Design review of a nanobody against cystatin-B

Target, cystatin-B from Polypteridae: MDEVCGGWTAVKPADDHVKAICNQAQHDVEKQEGKHYQEFLALKYRSQLVNGTNYLIEVQVAHNECLHLKIHQSLPCYGNQTKVTGVQKKKPSDELHVF

Starting nanobody: QVQLQESGGGLVQAGGSLRLSCAASGRTGSIHLFGWFRQAPGKEREFVTAILSDGDSTNYADSVKGRFTISRDNAKNTAYLQMNSLKPEDTAVYYCAGRALNPDNSNKWDDYWGQGTQVTVSS

The site spanned the target's helix from Asp16 to Gln24, a strand surface including Leu49, Tyr55 and Gln73, and a loop from Ser74 to Asn80. The nanobody's CDR3 reached both helix and loop, CDR2 covered target Leu49, and residues from CDR1, CDR3 and the framework gathered around target Pro76. Numbering is sequential along each chain, with no antibody scheme, and all substitutions were in the nanobody. All structures and binding outcomes here were computed, not measured. The baseline means the best design so far.

1. The predicted effect of p.Ser57Thr in CDR2 with p.Asp111Ser in CDR3 was strongly negative. Ser57 had only grazed target Thr9 and Leu49, while Asp111 had rested against target Pro76. The variant could not be placed reliably on the target, so there were no new contacts to explain the decline.

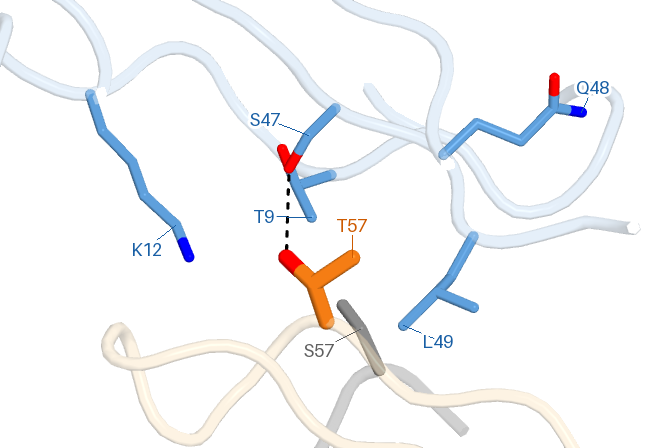
Close-up of p.Ser57Thr, with the old side chain gray, the new one orange, and target residues including Thr9 and Leu49 blue. In every panel, a dashed line is a polar contact in that particular model; the description keeps to bonds found in a majority of the models.

2. Pairing p.Ala97Thr with p.Asp111His had a strongly negative predicted effect. Both original CDR3 residues had lain against target Pro76. Larger side chains may have crowded its ring, but no dependable model of the complex emerged to confirm this.

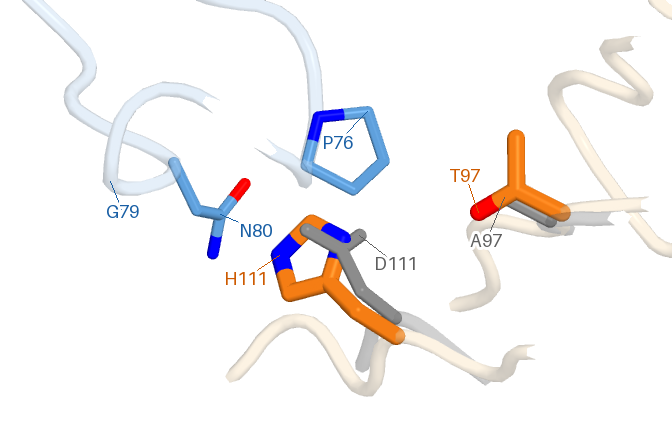
The substitutions p.Asp111His and p.Ala97Thr beside target Pro76, Gly79 and Asn80.

3. For p.Arg99His with p.Asp111Asn, both in CDR3, the predicted effect was negative. Arg99 had contacted target Gln73 and Pro76 and hydrogen-bonded to the backbone of Ser74 and Gly79; the shorter His99 scarcely reached that loop. Asn111 added hydrogen bonds to the target's Pro76 backbone and Asn80, apparently too little to compensate. Nanobody Asn107 also lost its packing against target Asn23.

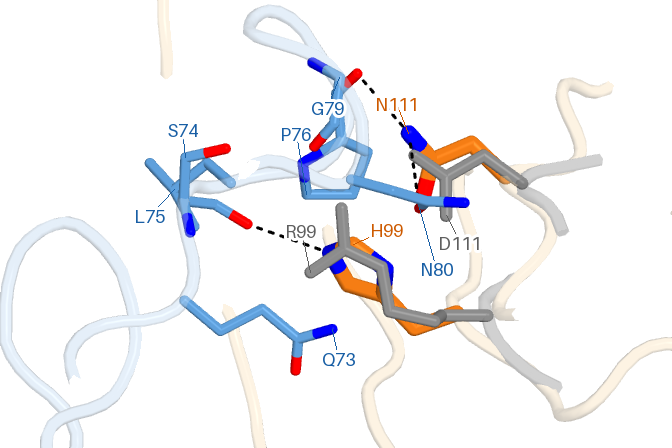
The substitutions p.Arg99His and p.Asp111Asn with target Gln73, Ser74, Pro76 and Asn80.

4. Together, p.Leu33Ile in CDR1 and p.Thr58Asn in CDR2 gave a strongly negative prediction. Leu33 had sat against target Pro76, and Thr58 had skimmed target Leu49. Isoleucine branches closer to the backbone and may have fitted the proline poorly, though without a reliable placement the cause stayed open.

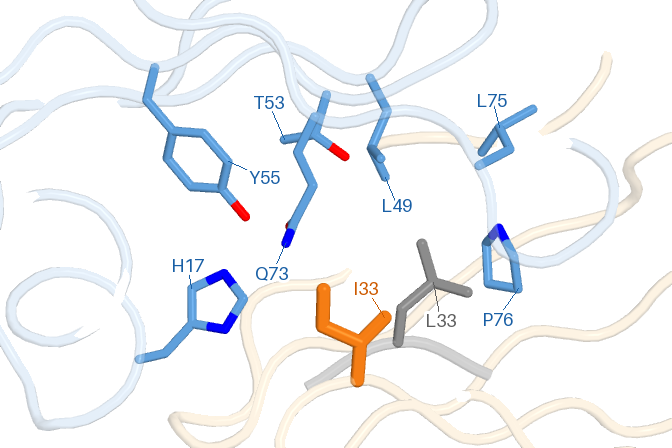
The substitution p.Leu33Ile among target Tyr55, Gln73, Leu75 and Pro76.

5. When p.Ser57Thr was combined with p.Asp111Thr, the predicted effect was strongly negative. As in trial 1, one position lay near target Thr9 and Leu49 and the other against Pro76, and the resulting complex was uncertain. Both trials shared Thr57, so neither isolated the role of position 111.

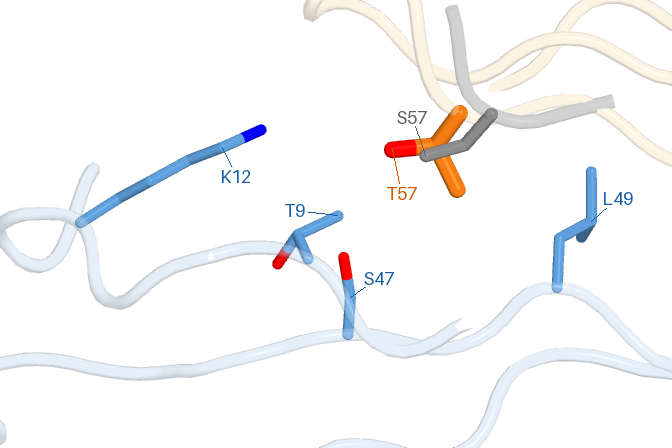
The substitution p.Ser57Thr near target Thr9, Lys12, Ser47 and Leu49.

6. The CDR3 substitutions p.Ser106Pro, p.Trp109Ile and p.Asp111Asn had a positive predicted effect, and all entered the baseline. Asn111 stayed against target Pro76 and added hydrogen bonds to Asn80 and the backbone of Pro76 and Gly79. Its amide can donate to backbone carbonyls, which charged aspartate cannot. Unlike in trial 3, nanobody Arg99 remained, and it gained a bond to target Asn80. Ile109 retained contact with target His17 and Ala20 but lost Ile21. Pro106, like the serine, hardly met the target, though it may have stiffened CDR3. The individual contributions could not be separated.

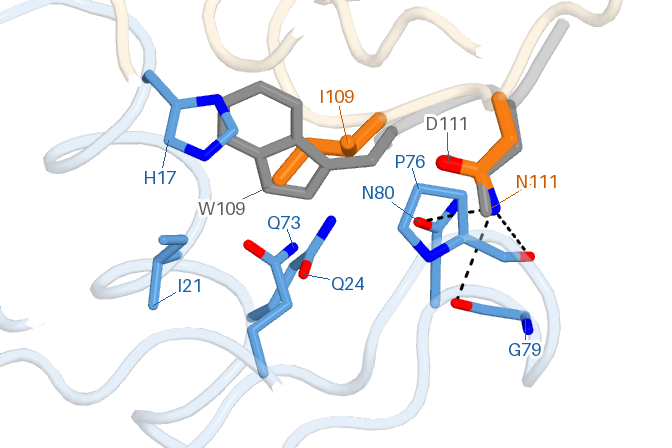
The substitutions p.Trp109Ile and p.Asp111Asn with target His17, Ile21, Pro76, Gly79 and Asn80.

7. A negative predicted effect followed p.Arg99Trp with p.Asn107Ser in CDR3. Trp99 lay against target His17, Thr53, Gln73 and Pro76 but made none of arginine's hydrogen bonds to the loop. Ser107 gave up the bonds to target Asn23 and Gln24. Extra packing seemingly did not repay these polar losses.

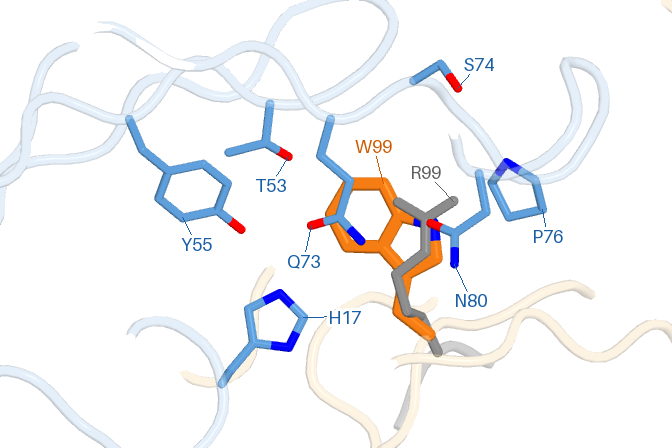
The substitution p.Arg99Trp among target His17, Thr53, Gln73, Ser74 and Pro76.

8. The predicted effect of p.Asp54Ser with p.Asn59Asp in CDR2 was roughly neutral, and the baseline stood. The salt bridge from Asp54 to target Lys12 became a hydrogen bond, while nanobody Asp56 formed its own bridge to that lysine, perhaps compensating. Asp59 stayed on target Leu49, with its hydrogen bond shifted from the backbone of target Val50 to that of Asn51.

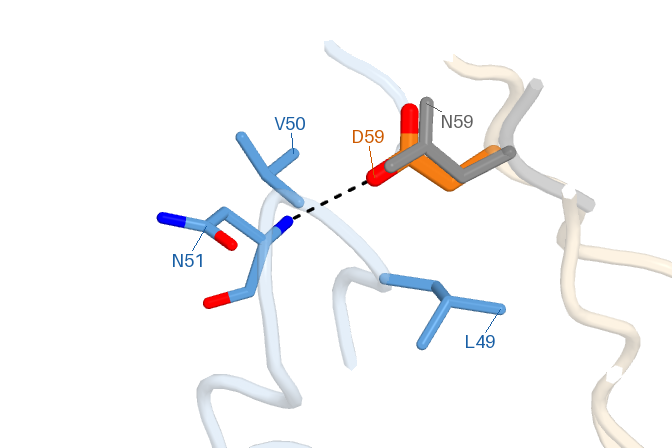
The substitution p.Asn59Asp beside target Leu49, Val50 and Asn51.

9. Combining p.Arg99Ser and p.Asn111Tyr had a negative predicted effect. Ser99 only brushed target His17. Tyr111 bonded to target Gln73 and leaned on Pro76 and Asn80, but both positions lost their hydrogen bonds to the target loop, which probably explained the decline.

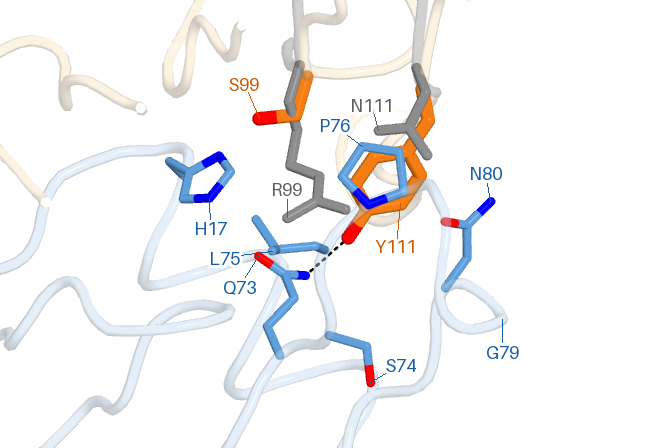
The substitutions p.Arg99Ser and p.Asn111Tyr with target His17, Gln73, Pro76 and Asn80.

10. With p.Arg99Lys and p.Ile109Val, the predicted effect was positive, and both were carried forward. Lys99 kept the bond to the target's Ser74 backbone and ran alongside Gln73, Leu75 and Pro76, suggesting that arginine's bonds to Gly79 and Asn80 were dispensable. The smaller Val109 left target Ala20 but stayed on His17, and its backbone bonded to target Gln24 as well as Asn80, while nanobody Asn107 lost its Gln24 bond. Either substitution could have driven the gain.

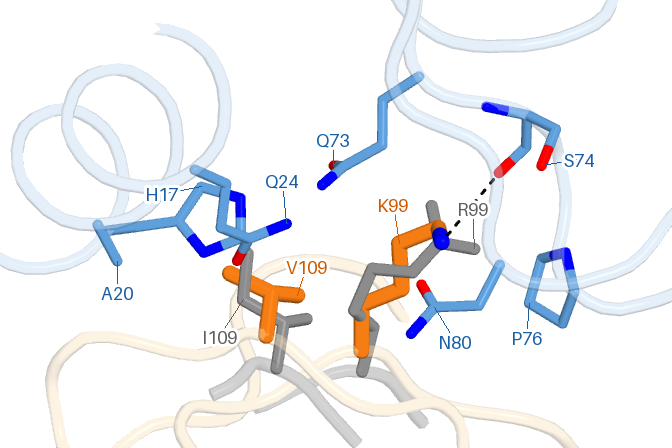
The substitutions p.Arg99Lys and p.Ile109Val with target His17, Gln24, Ser74 and Asn80.

11. The CDR3 pair p.Lys99Leu and p.Leu101Asp had a strongly negative predicted effect. No trustworthy complex was obtained, but chemistry suggested two causes. Leucine could not replace lysine's hydrogen bond to target Ser74, and Asp101 put a negative charge where Leu101 had touched target Asp16.

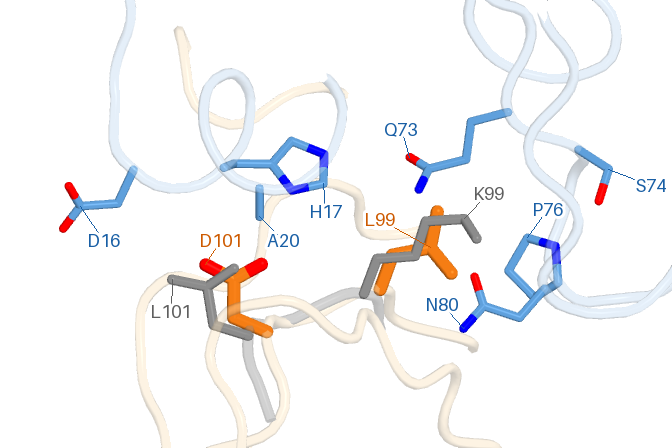
The substitutions p.Lys99Leu and p.Leu101Asp with target Asp16, His17, Gln73 and Ser74.

12. For p.Ser30Ile in CDR1 with p.Lys99Gln, the predicted effect was positive, making this the baseline. Gln99 no longer lay against target Leu75 or Pro76 but preserved the Gln73 contact and Ser74 backbone bond, so a positive charge appeared unnecessary. Nanobody Val109 gained contact with target Ile21. Position 30 had no consistent target contact before or after, leaving any contribution from it unexplained.

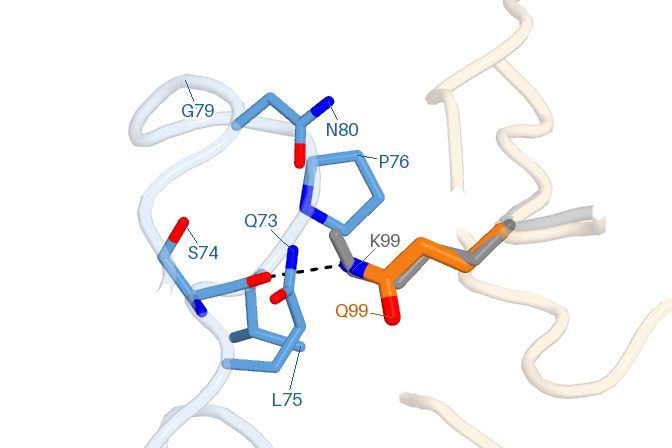
The substitution p.Lys99Gln beside target Gln73, Ser74, Leu75 and Pro76.

13. Introducing p.Ala100Leu and p.Lys108Leu into CDR3 had a strongly negative predicted effect. Ala100 had just reached target His17, and Lys108 had grazed target Ala20 and Gln24. The variant's placement was unreliable; bulk at position 100 may have crowded the target helix or reshaped CDR3.

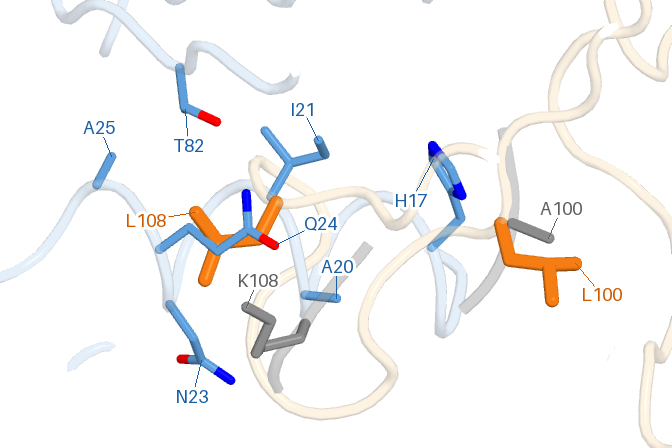
The p.Lys108Leu and p.Ala100Leu variant laid onto the earlier design's pose, near target His17, Ala20 and Gln24.

14. The prediction for p.Leu52Phe in CDR2 with p.Asn111Gln was strongly negative. Leu52 had fitted against target Leu49 and Thr53, and Asn111 had touched target Pro76 and bonded to the Gly79 backbone. Both replacements kept the general chemistry but added size, so they may have overfilled their sites. No convincing complex was available to check this.

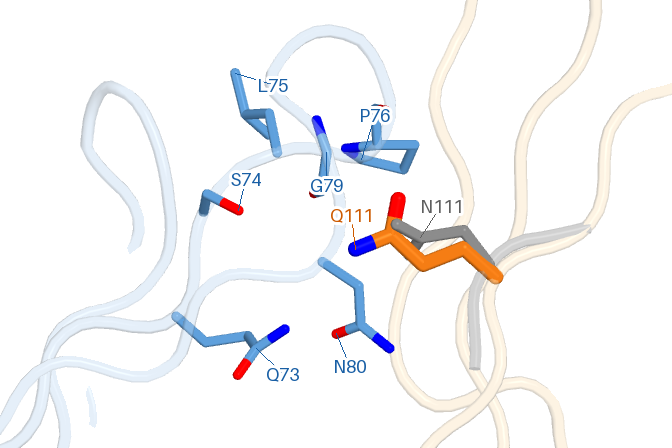
The variant carrying p.Asn111Gln laid onto the earlier design's pose, near target Pro76, Gly79 and Asn80.

15. The CDR3 substitutions p.Ala100Gly and p.Leu101Val had a positive predicted effect and joined the baseline. Gly100 remained at the edge of target His17, and Val101 covered target Asp16 and His17 as leucine had. Nanobody Phe37 lost a contact with target Pro76. The contacts did not explain the gain, although smaller residues may have let CDR3 settle more easily.

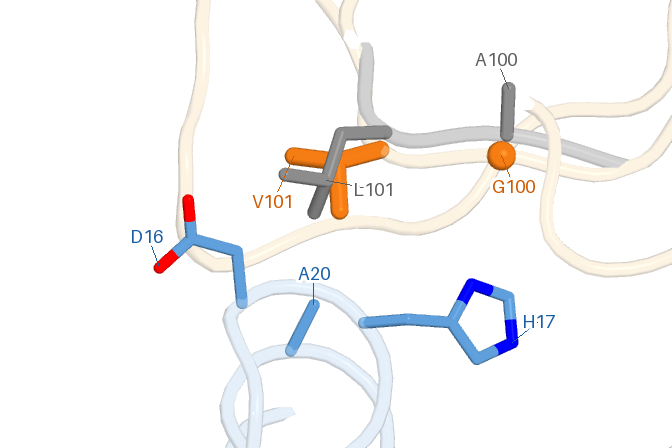
The substitutions p.Leu101Val and p.Ala100Gly beside target Asp16, His17 and Ala20.

16. In CDR2, p.Ser57Pro with p.Thr58Gly produced a strongly negative predicted effect. Neither position had much target contact before or after, but nearby Asn59 lost both its packing against target Leu49 and its bond to the Val50 backbone. A rigid proline beside a flexible glycine probably disturbed the backbone that positioned it.

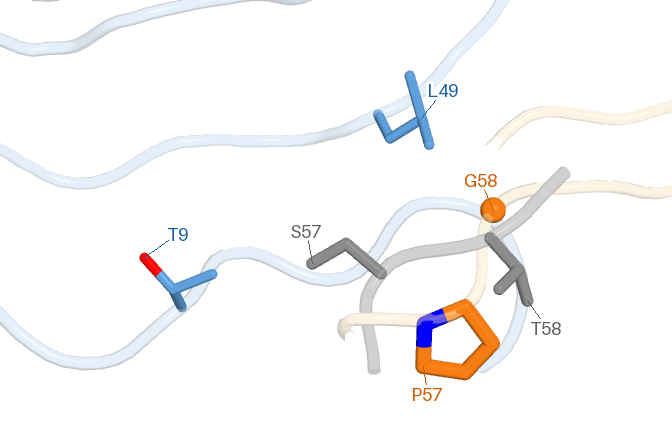
The substitutions p.Ser57Pro and p.Thr58Gly near target Thr9 and Leu49.

17. With p.Leu52Tyr and p.Gly100Arg, the predicted effect was strongly negative. The variant found no reliable arrangement on the target. An aromatic ring facing target Leu49 and Thr53 echoed trial 14, and a large residue near target His17 echoed trial 13, so crowding at either site was plausible.

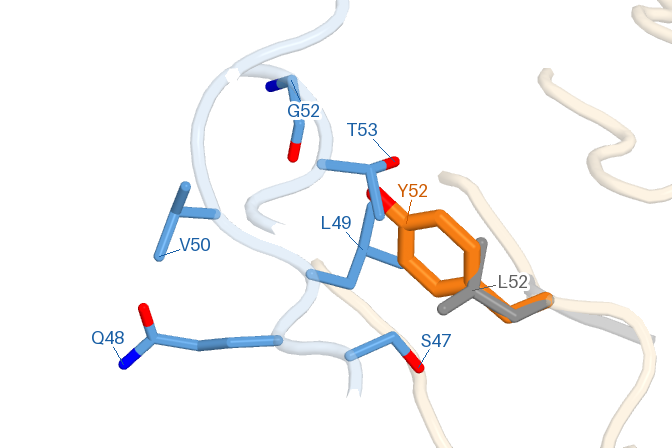
The variant carrying p.Leu52Tyr laid onto the earlier design's pose, near target Leu49, Val50 and Thr53.

18. The CDR3 pair p.Gln99Asn and p.Lys108Met gave a strongly negative predicted effect. One methylene shorter than glutamine, Asn99 bonded to target Asn80 and lost both the Gln73 contact and the Ser74 backbone bond. Met108 remained peripheral, while nanobody Val109 lost contact with target Ile21. Insufficient reach at position 99 was a likely cause, though not an isolated one.

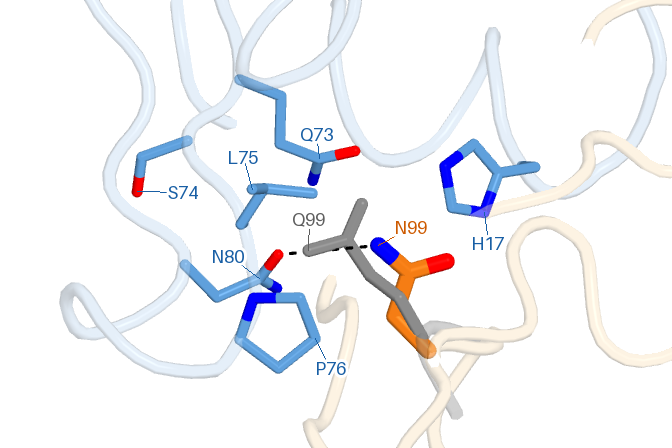
The substitution p.Gln99Asn with target Gln73, Ser74 and Asn80.

The best design overall came from trial 15: QVQLQESGGGLVQAGGSLRLSCAASGRTGIIHLFGWFRQAPGKEREFVTAILSDGDSTNYADSVKGRFTISRDNAKNTAYLQMNSLKPEDTAVYYCAGQGVNPDNPNKVDNYWGQGTQVTVSS

Relative to the start, it carried p.Ser30Ile, p.Arg99Gln, p.Ala100Gly, p.Leu101Val, p.Ser106Pro, p.Trp109Val and p.Asp111Asn. Their combined predicted effect was strongly positive, and the interface was modelled with confidence.

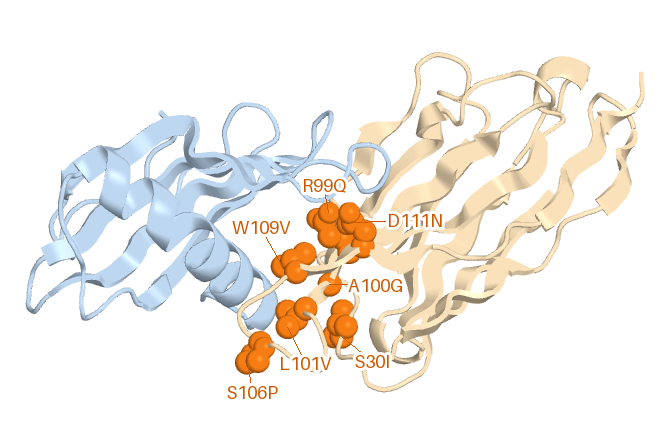
The whole final complex, with the target pale blue, the nanobody pale orange, and side chains that differ from the start as orange spheres.

Because substitutions always came in groups, the preferences at single positions remained inferences. At the target loop, the predictions favored a long, flexible hydrogen-bond donor at nanobody position 99 that reached the target's Ser74 backbone, as glutamine, lysine and arginine did, together with asparagine at 111. Nanobody Leu33, Phe37, Phe47, Ala97 and Trp113 supplied a nonpolar surface for target Leu75, Pro76 and Cys77. At the target helix, the predictions favored compact residues, namely Gly100, Val101 and Val109, with Asn107 bonding to target Asn23. Elsewhere, nanobody His32 bonded to target Tyr55, Ala50, Leu52 and Asn59 covered target Leu49, and a CDR2 aspartate paired with target Lys12.

The predictions disfavored designs with short, aromatic or purely nonpolar residues at 99, bulk at 100, an acid at 101 or an aromatic ring at 52. They also argued against replacing the nanobody's Asn111 or disturbing its Leu33, Ser57 and Thr58, even though the last two scarcely met the target.